Substitutions in a minibinder against quinolinate phosphoribosyltransferase

The target is quinolinate phosphoribosyltransferase from Gammaproteobacteria, possibly a single domain of it.

Target sequence: MFDAYLIKENHIIACGGIRQAISTAKQLNPGKPVEVETETLAELEEAISAGADIIMLDNFSLEMMREAVKINAGRAALENSGNITLDNLKECAETGVDYISVGALTKHLKALDLSMRFKS

Starting binder sequence: GASARRAAYALVGDTLRLNTKKAPIMFLLALLMYFLLVENNPLSERQMDRLKEEVIAEYRRAMGERLDEEDVAALRERLEEIRQRRIAARRAAQ

Backbone model:
Amino acid sequence: MFDAYLIKENHIIACGGIRQAISTAKQLNPGKPVEVETETLAELEEAISAGADIIMLDNFSLEMMREAVKINAGRAALENSGNITLDNLKECAETGVDYISVGALTKHLKALDLSMRFKS
Amino acid sequence: GASARRAAYALVGDTLRLNTKKAPIMFLLALLMYFLLVENNPLSERQMDRLKEEVIAEYRRAMGERLDEEDVAALRERLEEIRQRRIAARRAAQ
Repeated sequence: MFDAYLIKENHIIACGGIRQAISTAKQLNPGKPVEVETETLAELEEAISAGADIIMLDNFSLEMMREAVKINAGRAALENSGNITLDNLKECAETGVDYISVGALTKHLKALDLSMRFKS
Repeated sequence: GASARRAAYALVGDTLRLNTKKAPIMFLLALLMYFLLVENNPLSERQMDRLKEEVIAEYRRAMGERLDEEDVAALRERLEEIRQRRIAARRAAQ
């Protein structure tokens, strides 16, 4: 998400692990949500345990997404990244993930709000 | 922030983020189709207008009696902003 501290693989390596990366990000940016990229269910469990606010599921299959939602049990926001097409969007949404991202994340992302709320 | 959590979608740089909890799936599908075709295909002005109207049609269906035509106009403007950003990105890459 555009207002969170995003932890990527190179940050994880530099810190010596996901838990250390999340802990460092929370210390350096108090009050700011922490988002971390994960590629496996083991990394997901570690990110939840370490208190990540948003967990990006990178290259998860639909079955891995369903398992991630079950393991997470609503503790963090889950965002699916990659492999989204018109043919699979509905199934991805039905897994229970909170967000689905399409396109490339770049290091120069700016928070531009081209968005719309549905009135209730 | 809180506004981003309530939004049906957000465009941040080149990334479209869809909120599966705040919008009907048919609207998200129409928006994804528009986004992908705008980004990946050179389409005529008429084809682009048709795709925009498909997104708007899903919005009208979702809102029903709650529909406000000012919100439709705002949605149309935002879809055109997405299109214009894509055209600019293509020109910069040439």

Nothing here is measured in a lab: every structure and every outcome is a computational prediction.

Variant 1 makes the binder substitutions Arg6Lys and Met33Pro. Arg6 grazes the target's Arg117, and Met33, in the binder's second helix, rests on the target's Leu86. The variant ranks lower than the starting sequence, which remains the parent. No reliable placement on the target emerges. Proline lacks the amide hydrogen a helix needs, making it the likelier cause, though it is not tested alone.

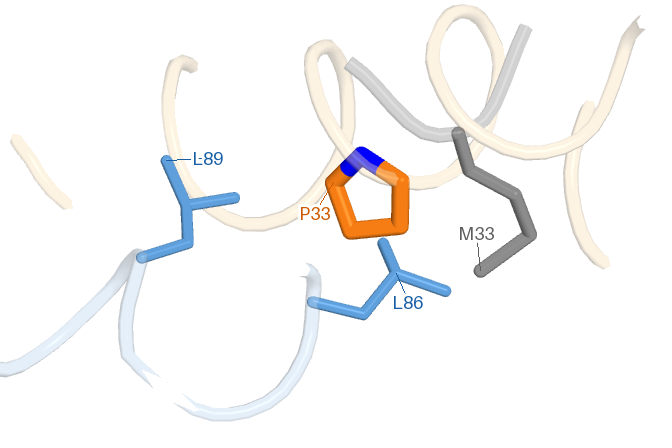
Met33Pro near target Leu86 and Leu89, with the old side chain in gray, the new one in orange and target residues in blue. Dashes in these pictures mark polar contacts in a single prediction; the discussion ignores those that don't recur across predictions.

Variant 2 combines Lys21Arg and Leu75Ile. The binder's loop residue Lys21 forms a salt bridge with target Asp98 and a hydrogen bond to the backbone of Gly96, while Leu75, in the fourth helix, touches target Met116. This pair comes out behind in the prediction and is dropped. Both changes are conservative, and with the binder's position left uncertain, no contacts are available to explain the loss.

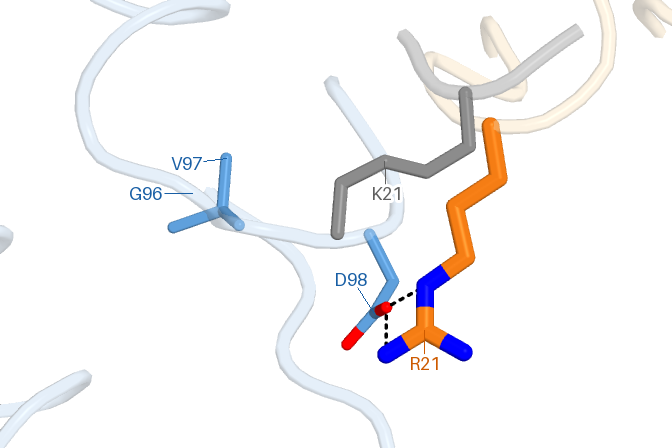
Lys21Arg beside target Gly96, Val97 and Asp98.

Variant 3 carries Thr15Ser and Arg78Ala. Thr15, on the binder's second strand, touches target Ser101 and Leu105 and hydrogen-bonds to the backbone of Ala104. Arg78, in the fourth helix, brushes target Asp113 to Ser115. The modelled interface improves, and this becomes the parent sequence. Ser15 only skims target Ser101 to Gly103, Ala78 makes no lasting contact, and the binder settles differently, bringing its Leu51 against target Phe118. Smaller side chains may allow a better overall seating, but neither substitution can be credited separately.

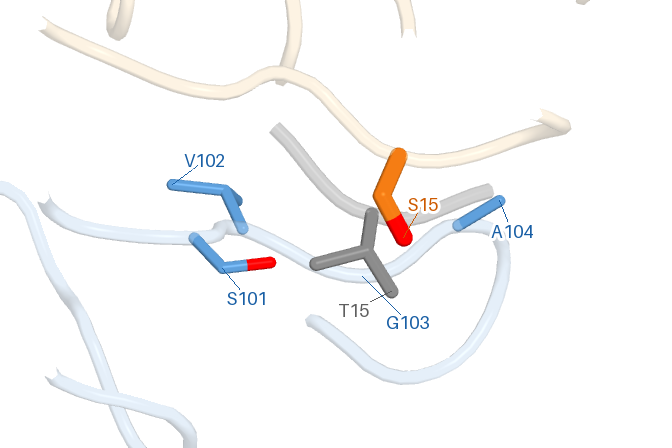
Thr15Ser near target Ser101 to Ala104, with the old binder overlaid on the new pose.

Variant 4 introduces Ser15Arg, Thr20Pro and Ile25Phe. Ser15 has only the light contacts just described. Thr20, in the loop after the second strand, touches target Ala93, Asp98 and Ile100 and hydrogen-bonds to the backbone at Val97 and Asp98. Ile25 lies against target Leu89 and Lys90. The set is predicted to be harmless but no better, and is not kept. Arg15 gains salt bridges with target Glu35 and Glu79, Pro20 retains Ala93 and Ile100 but loses the hydrogen bonds, and Phe25 keeps the same partners. The binder moves, losing Leu51's contact with target Phe118. Gains and losses may simply cancel.

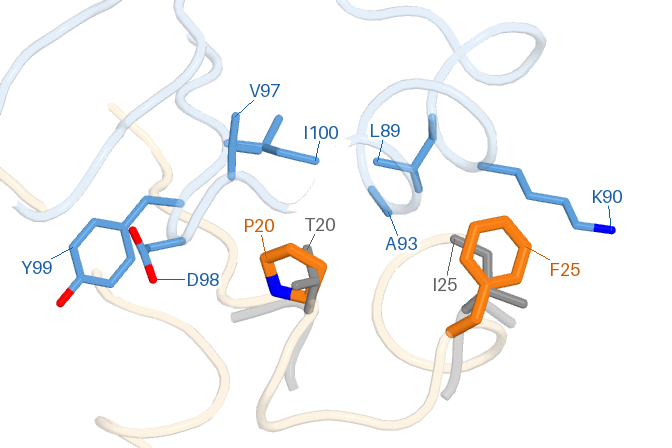
Thr20Pro and Ile25Phe near target Leu89, Lys90, Ala93 and Val97 to Ile100, with the old binder overlaid on the new pose.

Variant 5 brings Lys21Gln, Leu37Arg and Arg50Tyr. In the parent sequence Lys21 meets target Gly96 and Asp98, Leu37 in the second helix touches target Leu114, and Arg50 in the third touches target Phe118. The modelled interaction gets weaker, so the parent stands. Gln21 stays against Asp98 and bonds to the backbone of Val97 instead. Arg37 and Tyr50 lose their partners, and binder Leu51 also leaves Phe118. Reduced cover of the target's hydrophobic C-terminal helix is a plausible cause.

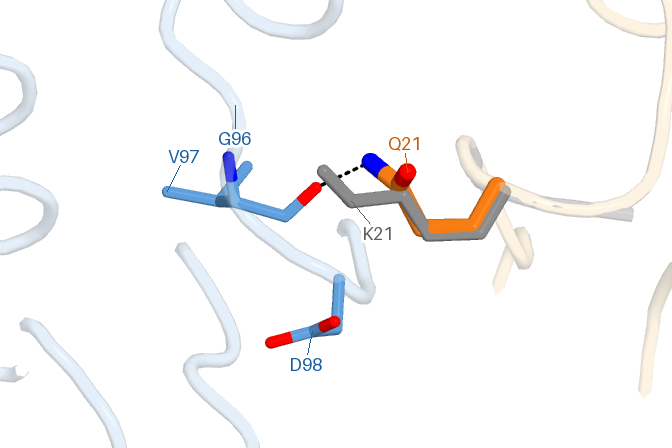
Lys21Gln beside target Gly96, Val97 and Asp98.

Variant 6 pairs Lys21Arg, at the Gly96 and Asp98 site, with Met33Arg, where the methionine now touches target Leu86 and Arg117. It ranks level with the parent sequence and is set aside. Arg21 keeps the Gly96 hydrogen bond and forms a salt bridge with Asp98, while Arg33 still reaches Leu86, probably through its aliphatic stem. Arginine's acceptability here casts suspicion on Leu75Ile in variant 2, although that variant has a different parent.

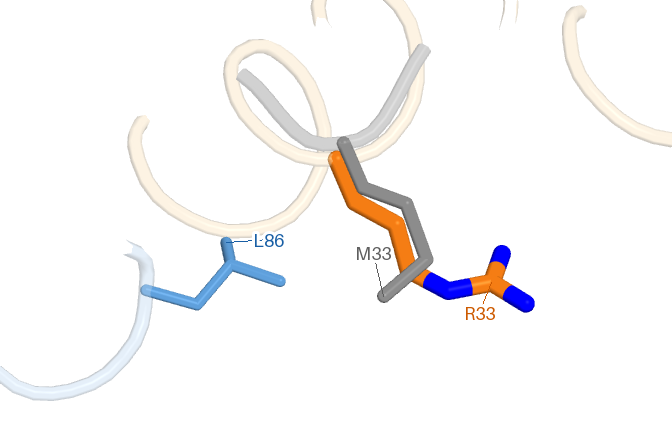
Met33Arg beside target Leu86, with the old binder overlaid on the new pose.

Variant 7 contains Glu39Ala, Pro42Arg and Glu81His. Glu39, late in the second helix, touches target Ala104 and hydrogen-bonds to the backbone of Leu105. Pro42 in the following loop and Glu81 in the fourth helix have no regular partners. The variant comes out ahead in the prediction, and all three substitutions are carried forward. The binder repositions, yet none of the new residues holds a contact with the target, so the contacts do not explain the gain.

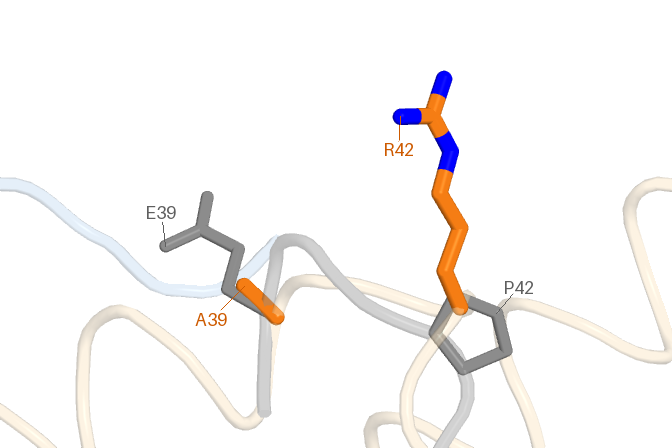
Glu39Ala and Pro42Arg, with the old binder overlaid on the new pose and no target residue near enough to draw.

Variant 8 makes Tyr9Leu and Leu16Lys. Tyr9, on the first strand, lies against target Met116, and Leu16, on the second, pairs backbone to backbone with target Val102. The modelled interface deteriorates sharply, and the pair is discarded. The prediction no longer places the binder with confidence. Lysine can make the same backbone bond, so the trouble may be a charge in a sheltered spot, the lost aromatic ring, or both.

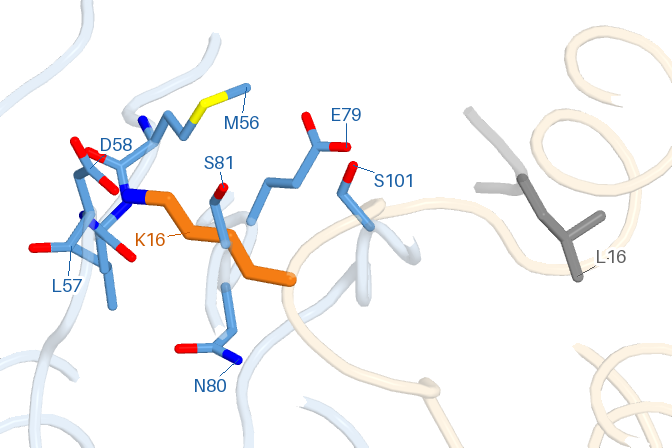
Leu16Lys, laid onto the earlier design's pose, near target Met56 to Asp58, Glu79 to Ser81 and Ser101.

Variant 9 combines Asp14Glu, Arg17Tyr and Glu65Arg. Arg17, on the second strand, forms salt bridges with target Glu35 and Glu79 and leans on Tyr99. Of the two loop residues, Asp14 grazes target Ala104 and Glu65 has no partner. The variant ranks far lower and is not kept. Tyr17 touches target Met1, Phe2 and Ser101, Glu14 makes only glancing contacts, and binder Lys21 loses its salt bridge to Asp98 as the binder moves. Leaving the two target glutamates without a positive partner is the likeliest cost.

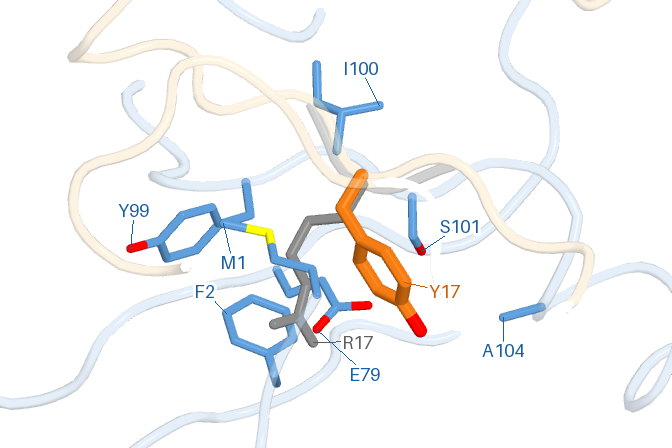
Arg17Tyr among target Met1, Phe2, Glu79, Tyr99 to Ser101 and Ala104.

Variant 10 carries Leu36Thr and Arg85Glu. Leu36, in the second helix, lightly touches target Leu86 and Val102, while Arg85, in the fourth, is by now clear of the target. The pair is predicted to be very harmful, leaving the parent unchanged. Thr36 meets target Leu109, but the binder shifts, its Phe35 leaves target Val102 and its Lys21 loses the Asp98 salt bridge. Threonine is more polar and less suited to a helix than leucine, though the charge reversal at 85 could also affect the binder's fold.

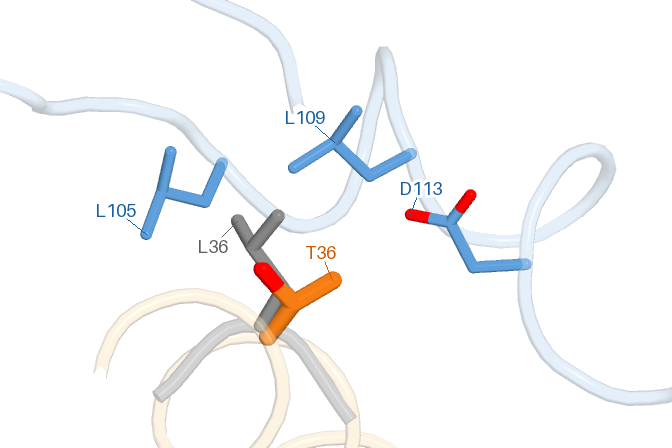
Leu36Thr near target Leu105, Leu109 and Asp113, with the old binder overlaid on the new pose.

Variant 11 introduces Pro24Asn and Leu29Arg. The loop residue Pro24 has no consistent partner, and Leu29, in the second helix, sits against target Leu89. The modelled interaction gets stronger, making this the new parent sequence. Asn24 remains free, and Arg29 just brushes target Leu86 and Leu89. In the adjusted arrangement binder Arg17 lies closer against target Glu79, and binder Phe35 and Ala39 reach Ala104, while Leu18 leaves target Leu89, Phe35 leaves Val102 and the Lys21 salt bridge goes. Any benefit seems to come from this reseating.

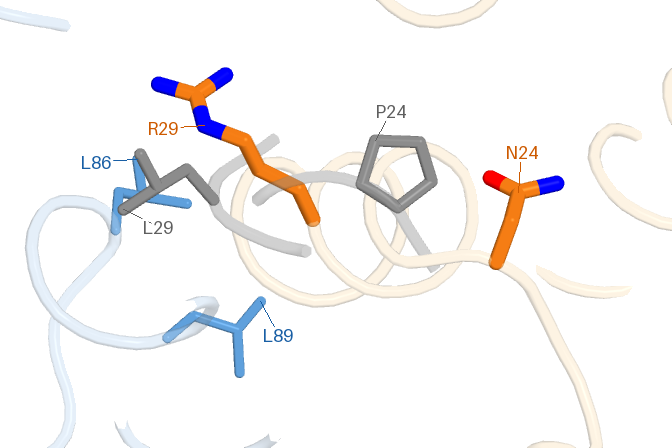
Leu29Arg and Pro24Asn with target Leu86 and Leu89, the old binder overlaid on the new pose.

Variant 12 pairs Arg17Leu with Leu36Tyr. Arg17 bridges target Glu35 and Glu79 and touches Phe2 and Tyr99, while Leu36 now rests on target Leu109. The variant falls far behind in the prediction and is dropped. Leu17 keeps much of the packing but cannot form salt bridges. Tyr36 reaches target Val102, Leu105 and the backbone of Ile84, while binder Ala39 and Asn40 lose Ala104. Both the missing charge and the bulkier ring may contribute.

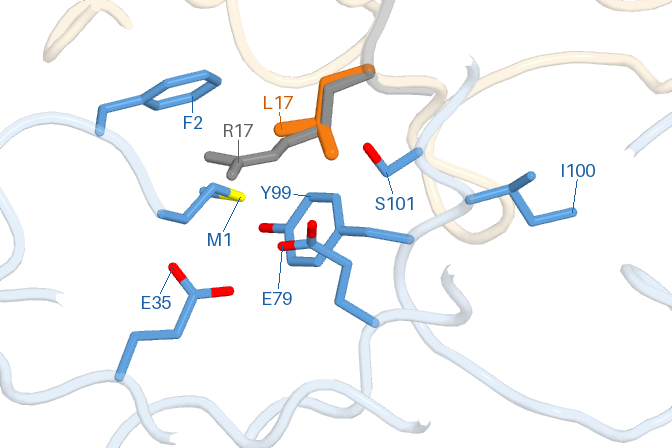
Arg17Leu among target Met1, Phe2, Glu35, Glu79 and Tyr99 to Ser101.

Variant 13 makes Leu51Trp and Glu54Asp in the third helix, where Leu51 touches target Arg117 and Glu54 grazes it. The modelled interface is essentially unchanged in rank, and the parent stays. Trp51 spreads over target Ala111, Leu114, Ser115 and Phe118, and Asp54 meets Phe118. However, binder Arg29 comes near the like-charged Arg117 and binder Asn40 loses its hydrogen bond to Ala104, which may offset the added packing.

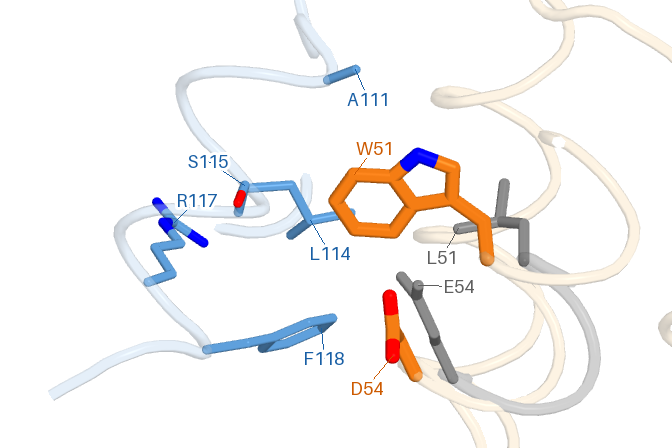
Leu51Trp and Glu54Asp against target Ala111, Leu114, Ser115, Arg117 and Phe118.

Variant 14 alters the second strand with Leu16Met, Arg17Trp and Leu18Ile. Leu16 and Leu18 pair with the backbone of target Val102 and Ile100, flanking Arg17 and its salt bridges. The modelled interaction gets much weaker, and none of these is kept. The backbone bonds survive, and Ile18 adds packing against Ile100, but Trp17 touches only target Met1 and Phe2. Every replacement of Arg17 so far accompanies a large loss, which points to its charge, although it is never changed alone.

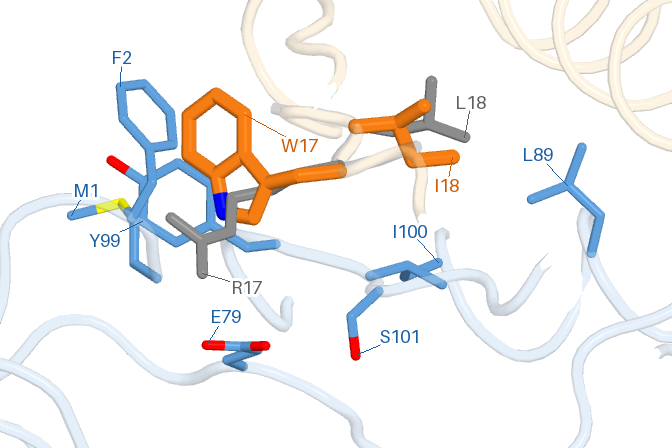
Arg17Trp and Leu18Ile near target Met1, Phe2, Glu79, Leu89 and Tyr99 to Ser101.

Variant 15 combines Leu32Lys and Leu51Val. Leu32, in the second helix, nestles among target Leu86, Leu89 and Val102, and Leu51 touches target Arg117. It ranks much lower than the parent sequence, which is retained. Lys32 keeps only Leu86, and Val51 loses contact. The displaced binder gains a few contacts elsewhere, but its Lys21 and Ile25 leave target Gly96, Asp98 and Leu89. A charged side chain probably suits this hydrophobic patch poorly.

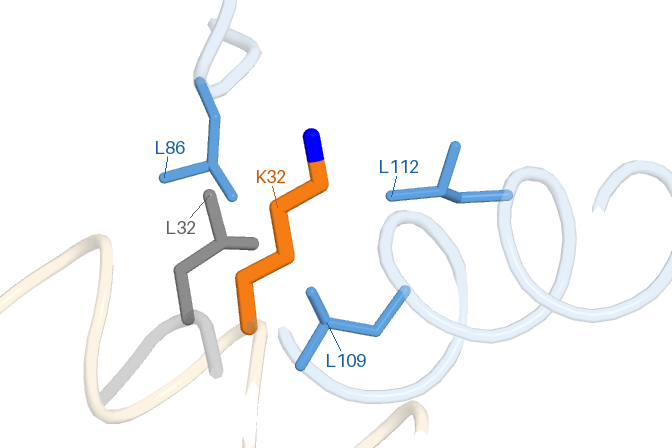
Leu32Lys near target Leu86, Leu109 and Leu112, with the old binder overlaid on the new pose.

Variant 16 contains Leu36Ser, Asn40Thr and Glu54Tyr. Leu36 touches target Leu109, Asn40 hydrogen-bonds to the backbone of target Ala104, and Glu54 skims target Arg117. The prediction marks the set as strongly harmful, and it is discarded. None of the new residues keeps a contact, and binder Ala39 also leaves Ala104, although Lys21 regains its salt bridge. The end of the second helix appears to lose its hold.

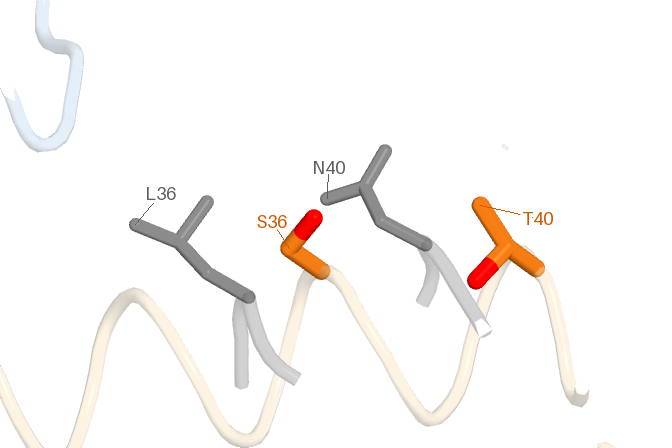
Leu36Ser and Asn40Thr, with the old binder overlaid on the new pose and no target residue near enough to draw.

The best design overall is variant 11, which carries Thr15Ser, Pro24Asn, Leu29Arg, Glu39Ala, Pro42Arg, Arg78Ala and Glu81His. It ranks far above the starting sequence, with a confidently predicted interface.

Final binder sequence: GASARRAAYALVGDSLRLNTKKANIMFLRALLMYFLLVANNRLSERQMDRLKEEVIAEYRRAMGERLDEEDVAALREALEHIRQRRIAARRAAQ

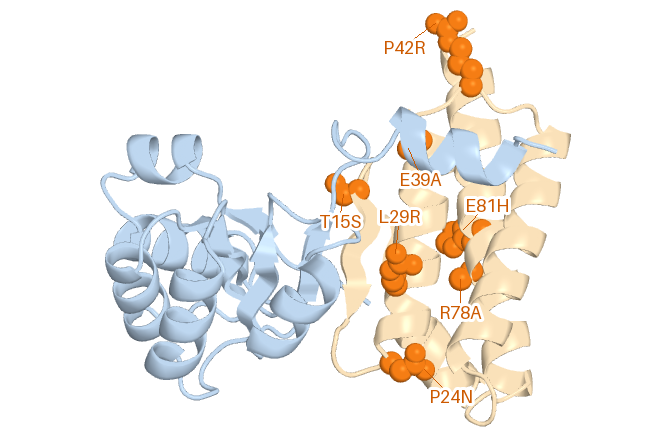
The whole final complex, with the target in pale blue, the binder in pale orange and side chains that differ from the start as orange spheres.

Against this target, the predictions favor a binder strand that pairs, through positions 16 and 18, with the backbone of target Val102 and Ile100, with arginine at 17 facing target Glu35 and Glu79. In the following loop, Thr20 supplies backbone hydrogen bonds, though their loss is tolerated alongside new salt bridges, and lysine or arginine suits position 21 beside target Asp98.

They also favor a hydrophobic face on the second helix: Ile25 and Leu32 over the target's Leu86, Leu89 and Val102 patch, leucine at 36 against Leu109, and Leu37 against Leu114, with Asn40 bonding to Ala104. Binder Leu43, Arg50 and Leu51 cover target Arg117 and Phe118, where extra bulk brings no net gain. Arginine is accepted at 29 and 33, and the predicted gains come with a reseated binder more than with new contacts from the substituted residues.

Since substitutions always come in groups, the cautions are inferences. The predictions disfavor uncharged residues at 17, lysine at 16 or 32, small polar or bulky aromatic residues at 36, and proline within the second helix.